# Substitutions in a minibinder against ribonuclease P protein

The target was the ribonuclease P protein component from the FCB group.

Target sequence: MGRPNLRLRSEIGNIRQLGQIYRGRWVHVRMGKSEQDQTLISVRRKFGNAVFRNRIRRQIRSICQEIIPQGHPNRLLIIAVGDRSRGVSFADLRADLHNAFSDLQLI

Starting binder sequence: PTEEEEDREILQFLIALLNILNYLEATGLTSPEARRLRRASDRAWRALVAAQDGSDAAYARVARREERRVERAFRRFIRALRAQ

Backbone model:
């Protein structure tokens, strides 16, 4: 039960979700400005076991480094949201992440 | 609420909080409580980044610790806002 998260949202309300959000078929990305590039990658548990989820995380990290090898001054939360009935390919992740980075003006 | 939503709530909250605090600083609405909350939020994010490739148990332990710290700083911030 995520008590602090629910209360925080309730008490502040939505004083703007002052972030840029990309919602694609395979990934959702939320961004906030920060001094250093620090990315968290969340893979739905329903995708598979820990080995599979770690593979998806590694693929996403590799694609991000490919797109911006020098890094960027932002925090990203990247959520893999694919359908459990159909696997997501590396090419699908790559295309969606490229679109996300373009839409969020990171490139 | 799904298990996935609960697992991601702290992360989404930390991003939203970062954006709110950035907005307050840009508009001159700073305070000691807001600065303390930013420090707690930044620490939480860094700790979770460091823990994300570890075991689920280790990640959960870090997440609960950091959640408590952020919650404490947030309550002080809200209390200060309500005192205006």
């Amino acid at each position: 039960m995520g008590r602090p998260n629910l209360r925080l949202r309730s008490e502040i309300g939505n004083i703007r979700q002052l972030g840029q959000i990309y919602r694609g078929r395979w990934v959702h990305v939320r961004m906030g400005k920060s001094e250093q590039d620090q990315t968290l990658i969340s893979v739905r548990r329903k995708f598979g076991n820990a080995v599979f989820r770690n593979r998806i995380r590694r693929q996403i990290r590799s694609i991000c480094q490919e797109i911006i090898p020098q890094g960027h001054p932002n925090r990203l939360l990247i959520i893999a949201v694919g359908d459990r009935s159909r696997g997501v390919s590396f090419a699908d992740l790559r295309a969606d992440l490229h679109n996300a980075f373009s839409d969020l003006q990171l490139i | 609420p799904t298990e996935e939503e609960e697992d991601r709530e702290i992360l989404q909250f930390l991003i939203a909080l970062l954006n709110i605090l950035n907005y307050l600083e840009a508009t001159g609405l700073t305070s000691p409580e807001a600065r303390r909350l930013r420090r707690a939020s930044d620490r939480a994010w860094r700790a979770l980044v460091a823990a994300q490739d570890g075991s689920d148990a280790a990640y959960a332990r870090v997440a609960r610790r950091e959640e408590r710290r952020v919650e404490r700083a947030f309550r002080r911030f809200i209390r200060a806002l309500r005192a205006q």

All structures and binding outcomes here were predicted by computer rather than measured.

## Glu3 to Phe and Arg46 to Glu

This variant was predicted to bind about as well as the starting design. Binder Phe3 lost a marginal contact with target Arg45, while Glu46 removed a like-charge pairing with target Arg75 but only grazed target Gln38. Neither was kept.

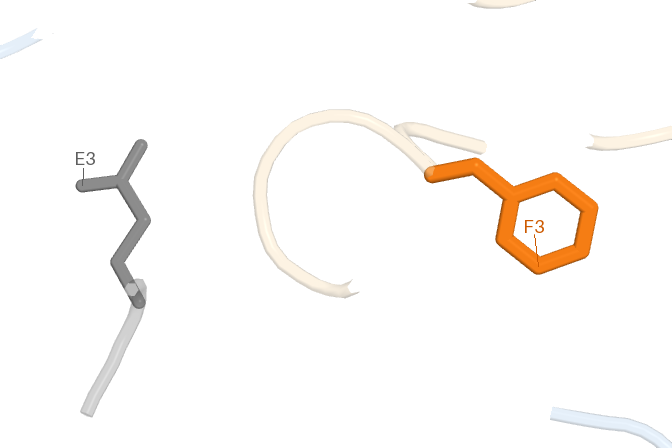
Glu3 to Phe, with the old binder overlaid on the new pose (old side chain gray, new orange); target residues, elsewhere blue, are too distant to appear. Here and below, any dashes link polar atoms that lie close in one sampled model; some don't hold up in repeat predictions, and the text doesn't count them.

## Leu18 to Phe and Glu67 to Gln

With these substitutions, the binder's modelled hold was essentially unchanged. In a shifted pose, the larger Phe18 reached target Lys33 and Ser34, but Gln67 lost contact with target Pro4. The starting design remained the best.

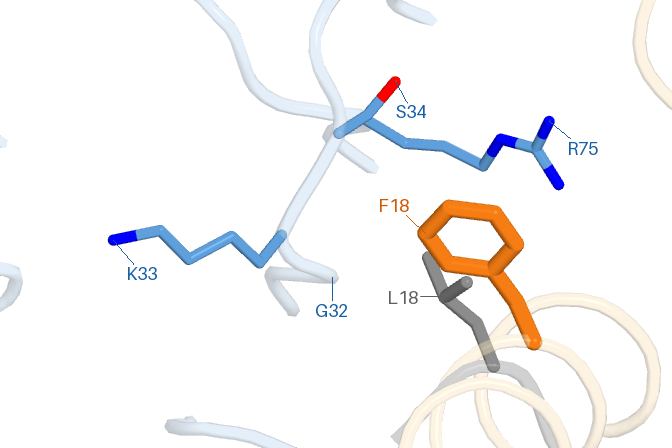
Leu18 to Phe beside target Gly32, Lys33, Ser34 and Arg75.

## Asn19 to Asp and Ala60 to Val

Against the target, this design was predicted to perform better than the start. In the binder's first helix, Asp19 traded a hydrogen bond to the target's Met31 backbone for a salt bridge with target Arg30. Val60, in the third helix, only brushed target Arg45. The pose shifted, bringing binder Ala16 against target Ile12. An acid plausibly suited this basic surface, although neither substitution was tested alone. Both were carried forward.

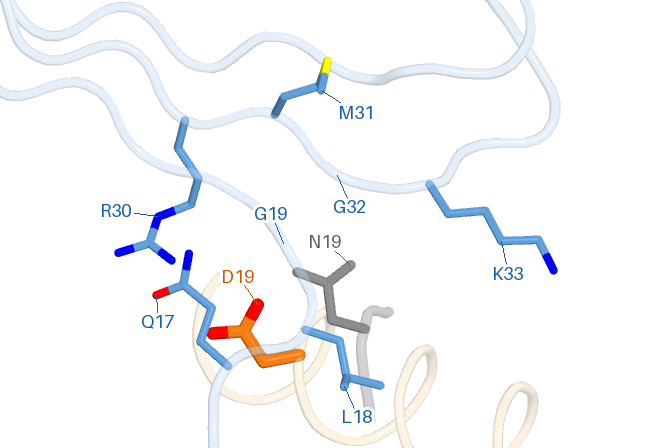
Asn19 to Asp near target Gly19, Arg30 and Met31.

## Glu3 to Pro and Val49 to Ile

Predicted binding after these substitutions was far worse than that of the best design so far. Pro3 lost a slight contact with target Arg45, and Ile49 added one with target Thr39. Binder Glu9 and Phe13 both lost hold of target Arg9, but the local changes scarcely explained so large a decline.

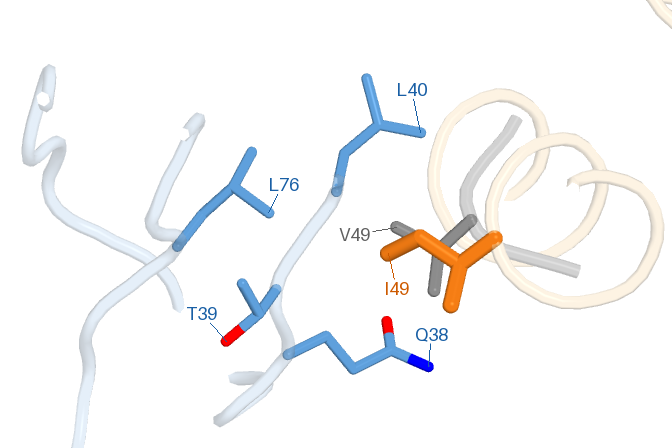
Val49 to Ile beside target Gln38, Thr39, Leu40 and Leu76.

## Glu4 to Ile and Phe13 to Tyr

This variant was a far weaker predicted binder than the best design so far. Binder Glu4 had formed a salt bridge with target Arg44 and a hydrogen bond to the target's Arg45 backbone, neither of which an isoleucine side chain can make. The pose shifted, and Tyr13 left target Arg9 and Ile12 for Pro4. Either substitution could have been responsible.

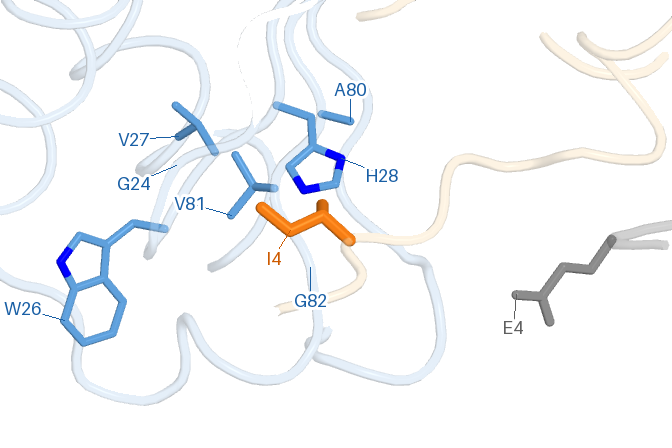
Glu4 to Ile, with the old binder overlaid on the new pose, near target Trp26, His28 and Val81.

## Glu4 to Tyr and Gln52 to Trp

With this pair, the predicted hold loosened greatly, and the binder could not be placed reliably. Glu4's charge was removed, as was the Gln52 amide, which had hydrogen-bonded to the target backbone at Thr39 and Ile41. Those losses, or the added aromatic bulk, may have explained the result.

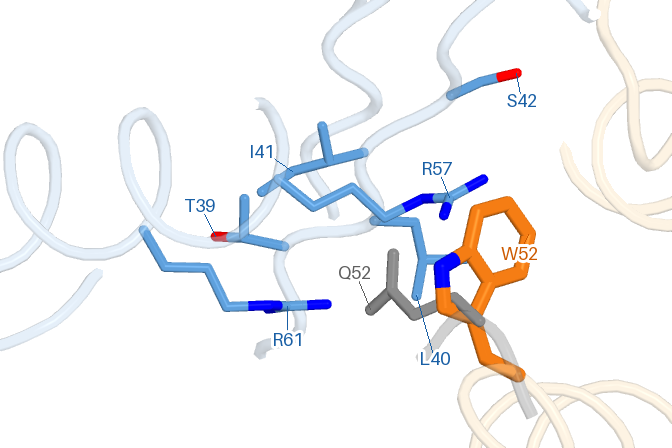
Gln52 to Trp near target Thr39, Leu40, Ile41 and Arg57.

## Leu14 to Ala and Val49 to Ile

Against the target, this design was predicted to perform far better than the best design so far. Binder Leu14 had made no stable contact, whereas Ala14 lay against target Leu77. In the second helix, Ile49 again added target Thr39 to its contacts with Gln38 and Leu40. The pose shifted, pairing binder Glu3 with target Arg45 and binder Glu4 with target Lys46.

The smaller residue at position 14 may have let the first helix settle differently against the target's strands. Ile49 had also appeared in a much poorer design, so it did not ensure improvement, but Ala14 was not tested alone. Both were carried forward.

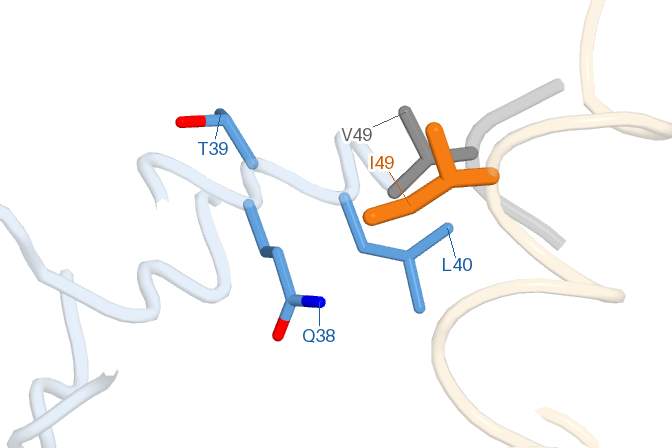
Val49 to Ile beside target Gln38, Thr39 and Leu40.

## Leu21 to Tyr and Glu67 to Arg

Computed binding after these substitutions was on par with that of the best design so far. Tyr21 gained a hydrogen bond to the target's Lys33 backbone, while Arg67 lost one to target Asn5. The effects may have cancelled, and neither was kept.

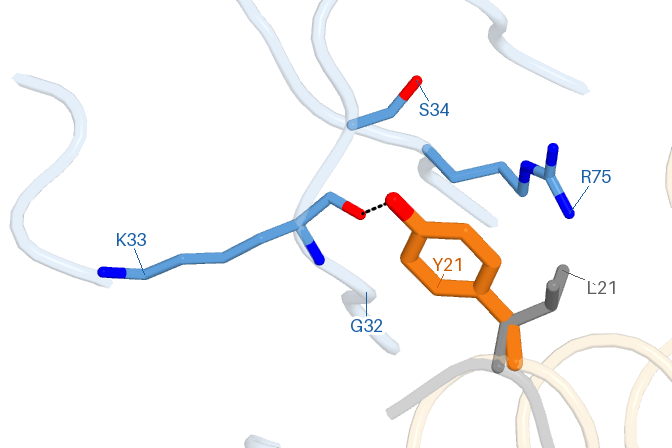
Leu21 to Tyr beside target Gly32, Lys33, Ser34 and Arg75.

## Asp42 to Asn and Arg64 to Lys

This variant was no different in predicted binding from the best design so far, which was retained. Asn42 replaced a salt bridge to target Arg75 with a hydrogen bond, and Lys64 avoided a close approach to the like-charged target Arg3.

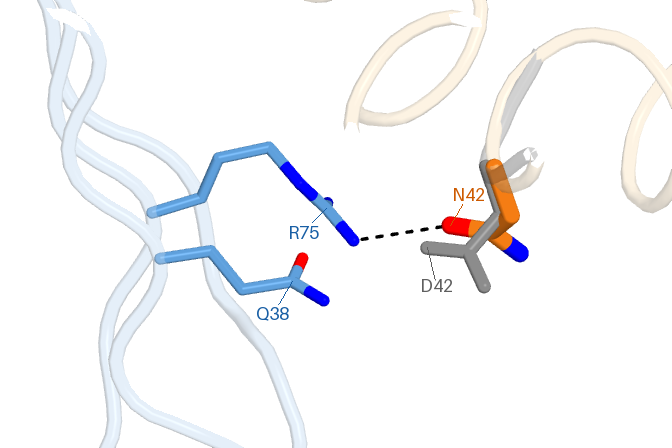
Asp42 to Asn beside target Gln38 and Arg75.

## Pro1 to Leu and Glu3 to Arg

With these substitutions, the modelled hold was about the same, and neither was kept. Leu1 lost contact with target Arg3. Binder Arg3 still touched target Arg45 despite their like charges, suggesting that the former salt bridge was dispensable.

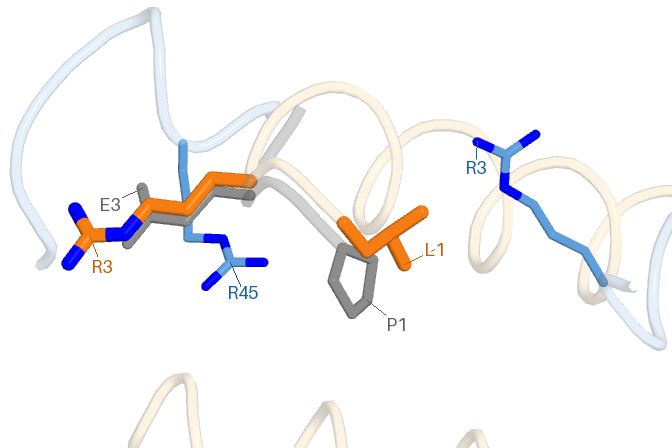
Glu3 to Arg and Pro1 to Leu near target Arg3 and Arg45.

## Asp19 to His and Glu67 to Val

Against the target, this variant was predicted to match the best design so far and did not replace it. His19 exchanged a salt bridge, by then with target Arg9, for contacts with target Ile12 and Gln17. Val67 stayed against target Pro4 and Asn5 without the former hydrogen bond.

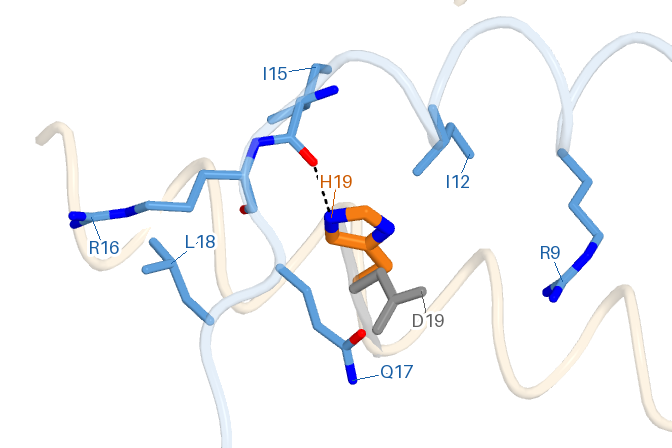
Asp19 to His near target Arg9, Ile12 and Gln17.

## Glu6 to Gln and Glu9 to Val

Predicted binding after these substitutions was level with that of the best design so far, and neither was kept. Gln6 held target Arg45 by a hydrogen bond instead of a salt bridge, and Val9 lost target Arg3 and Asn5. Neither charge appeared essential.

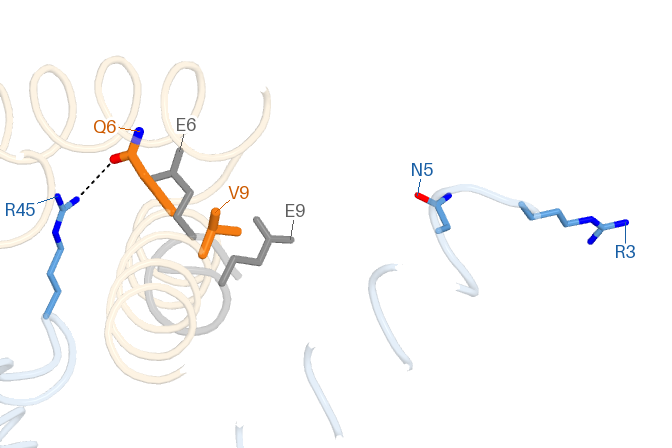
Glu9 to Val and Glu6 to Gln near target Arg3, Asn5 and Arg45.

## Glu3 to Pro and Glu71 to Asp

This variant was no different in computed binding from the best design so far, which stood. The shorter Asp71 lost target Pro4. Unlike in its earlier appearance, Pro3 touched target Arg45 and hydrogen-bonded to it through the binder backbone, so its effect may have depended on the pose.

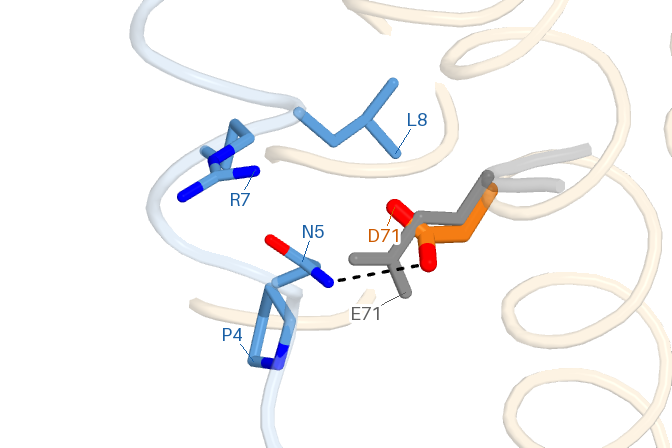
Glu71 to Asp near target Pro4, Asn5, Arg7 and Leu8.

## Leu18 to Phe and Glu71 to Asp

With this pair, the predicted hold was essentially unchanged. Phe18 reached target Leu77, but binder Leu11 and Ala14 lost it, apparently just redistributing the packing. Asp71 only skimmed target Pro4 and Leu8. Neither was kept.

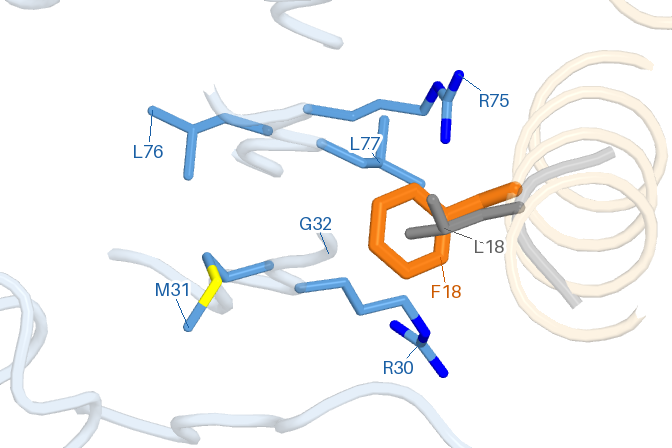
Leu18 to Phe beside target Arg30, Met31, Arg75 and Leu77.

## Gln12 to His and Trp45 to Gln

Against the target, this variant was expected to perform on par with the best design so far and was set aside. His12 lost only marginal contacts. Binder Trp45 had covered target Gln38, Leu40 and Arg75 through Leu77, whereas Gln45 retained only Leu76. The contacts did not explain this tolerance.

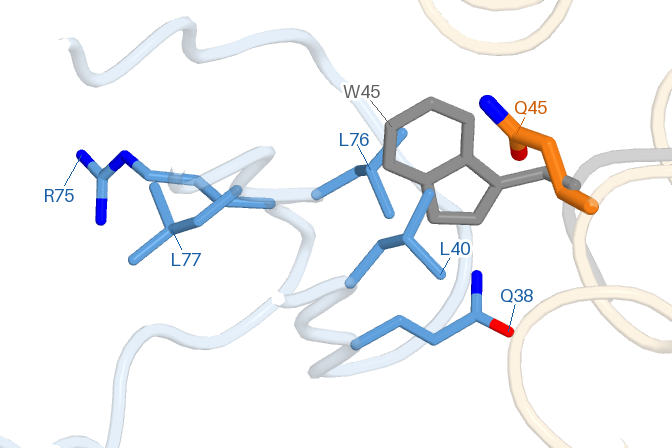
Trp45 to Gln near target Gln38, Leu40, Arg75, Leu76 and Leu77.

## Ile15 to Thr and Ile49 to Gln

Modelled binding after these substitutions was comparable to that of the best design so far. Thr15 still met target Arg30. Gln49 preserved isoleucine's contacts and hydrogen-bonded to the target's Thr39 backbone, as binder Gln52 ceased to do. Neither substitution was kept.

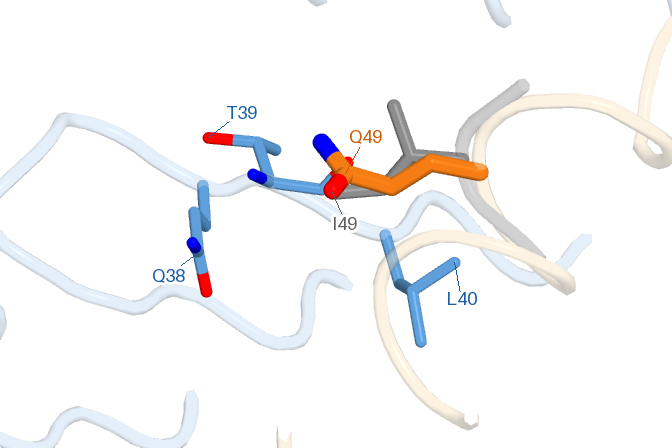
Ile49 to Gln beside target Gln38, Thr39 and Leu40.

## Asp19 to Thr and Phe74 to Glu

This variant was predicted to bind much like the best design so far, which was retained. Thr19 traded the salt bridge with target Arg9 for contact with target Ile12. Glu74 lost target Glu11, Ile12 and Ile15, perhaps compensating with a hydrogen bond to the target's Leu8 backbone.

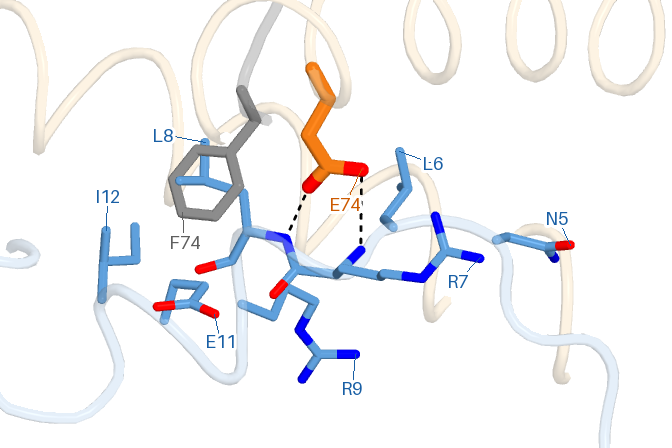
Phe74 to Glu near target Leu8, Glu11 and Ile12.

## Glu6 to Pro and Glu9 to Asn

With these substitutions, the predicted hold loosened relative to the best design so far. Salt bridges to target Arg45 and Arg3 disappeared, and binder Glu4 and Asp7 also lost theirs. Because Gln6 with Val9 had been tolerated, charge loss alone was an unlikely cause. Proline may have distorted the first helix, although Asn9 could also have contributed.

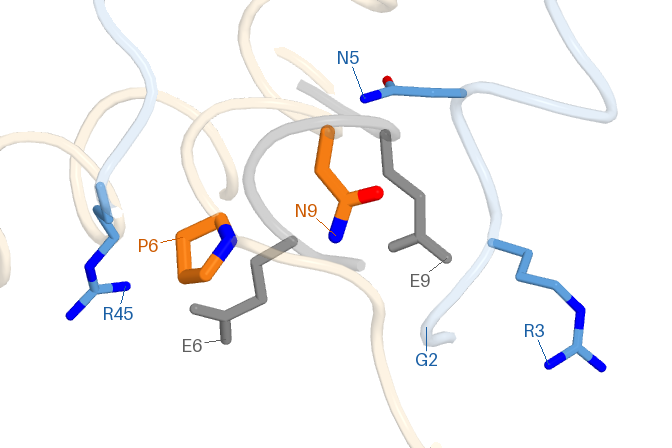
Glu9 to Asn and Glu6 to Pro near target Gly2, Arg3, Asn5 and Arg45.

## Leu14 to Ala, Asn19 to Asp, Val49 to Ile and Ala60 to Val

The best design overall carried these four substitutions and was predicted to bind far better than the start, with a confidently modelled interface.

Final sequence: PTEEEEDREILQFAIALLDILNYLEATGLTSPEARRLRRASDRAWRALIAAQDGSDAAYVRVARREERRVERAFRRFIRALRAQ

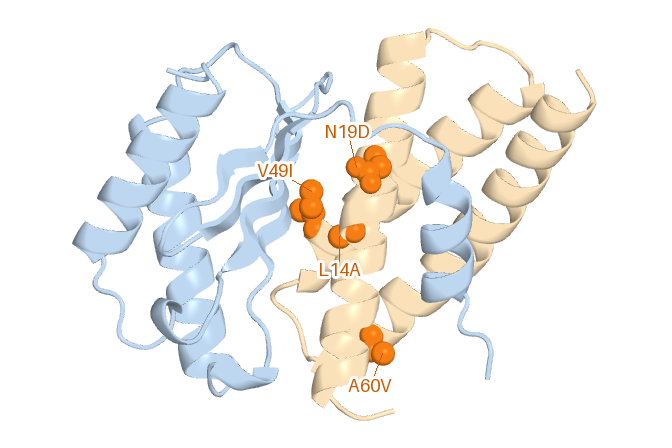
The final complex, with the target pale blue, the binder pale orange and side chains differing from the start as orange spheres.

The predictions favored an acidic start to the binder's first helix, with Glu4 and Asp7 facing the target's basic Arg44 to Lys46 stretch. They favored nonpolar side chains against the target's strands: binder Leu11 and a small Ala14 at target Leu77, and binder Leu48 and Ile49 at target Leu40. Nearby, binder Gln52 supplied an amide to the target backbone. Binder positions 19, 45, 49 and 74 also carried the interface but accepted quite different side chains, and extra bulk at 18 or 21 brought no evident gain.

Since substitutions came in pairs, the cautions are tentative: the predictions disfavored designs that replaced Glu4 with a hydrophobic or aromatic residue, alongside Tyr13 or Trp52, or that put proline at position 6. Proline at position 3 was tolerated in only one of two settings.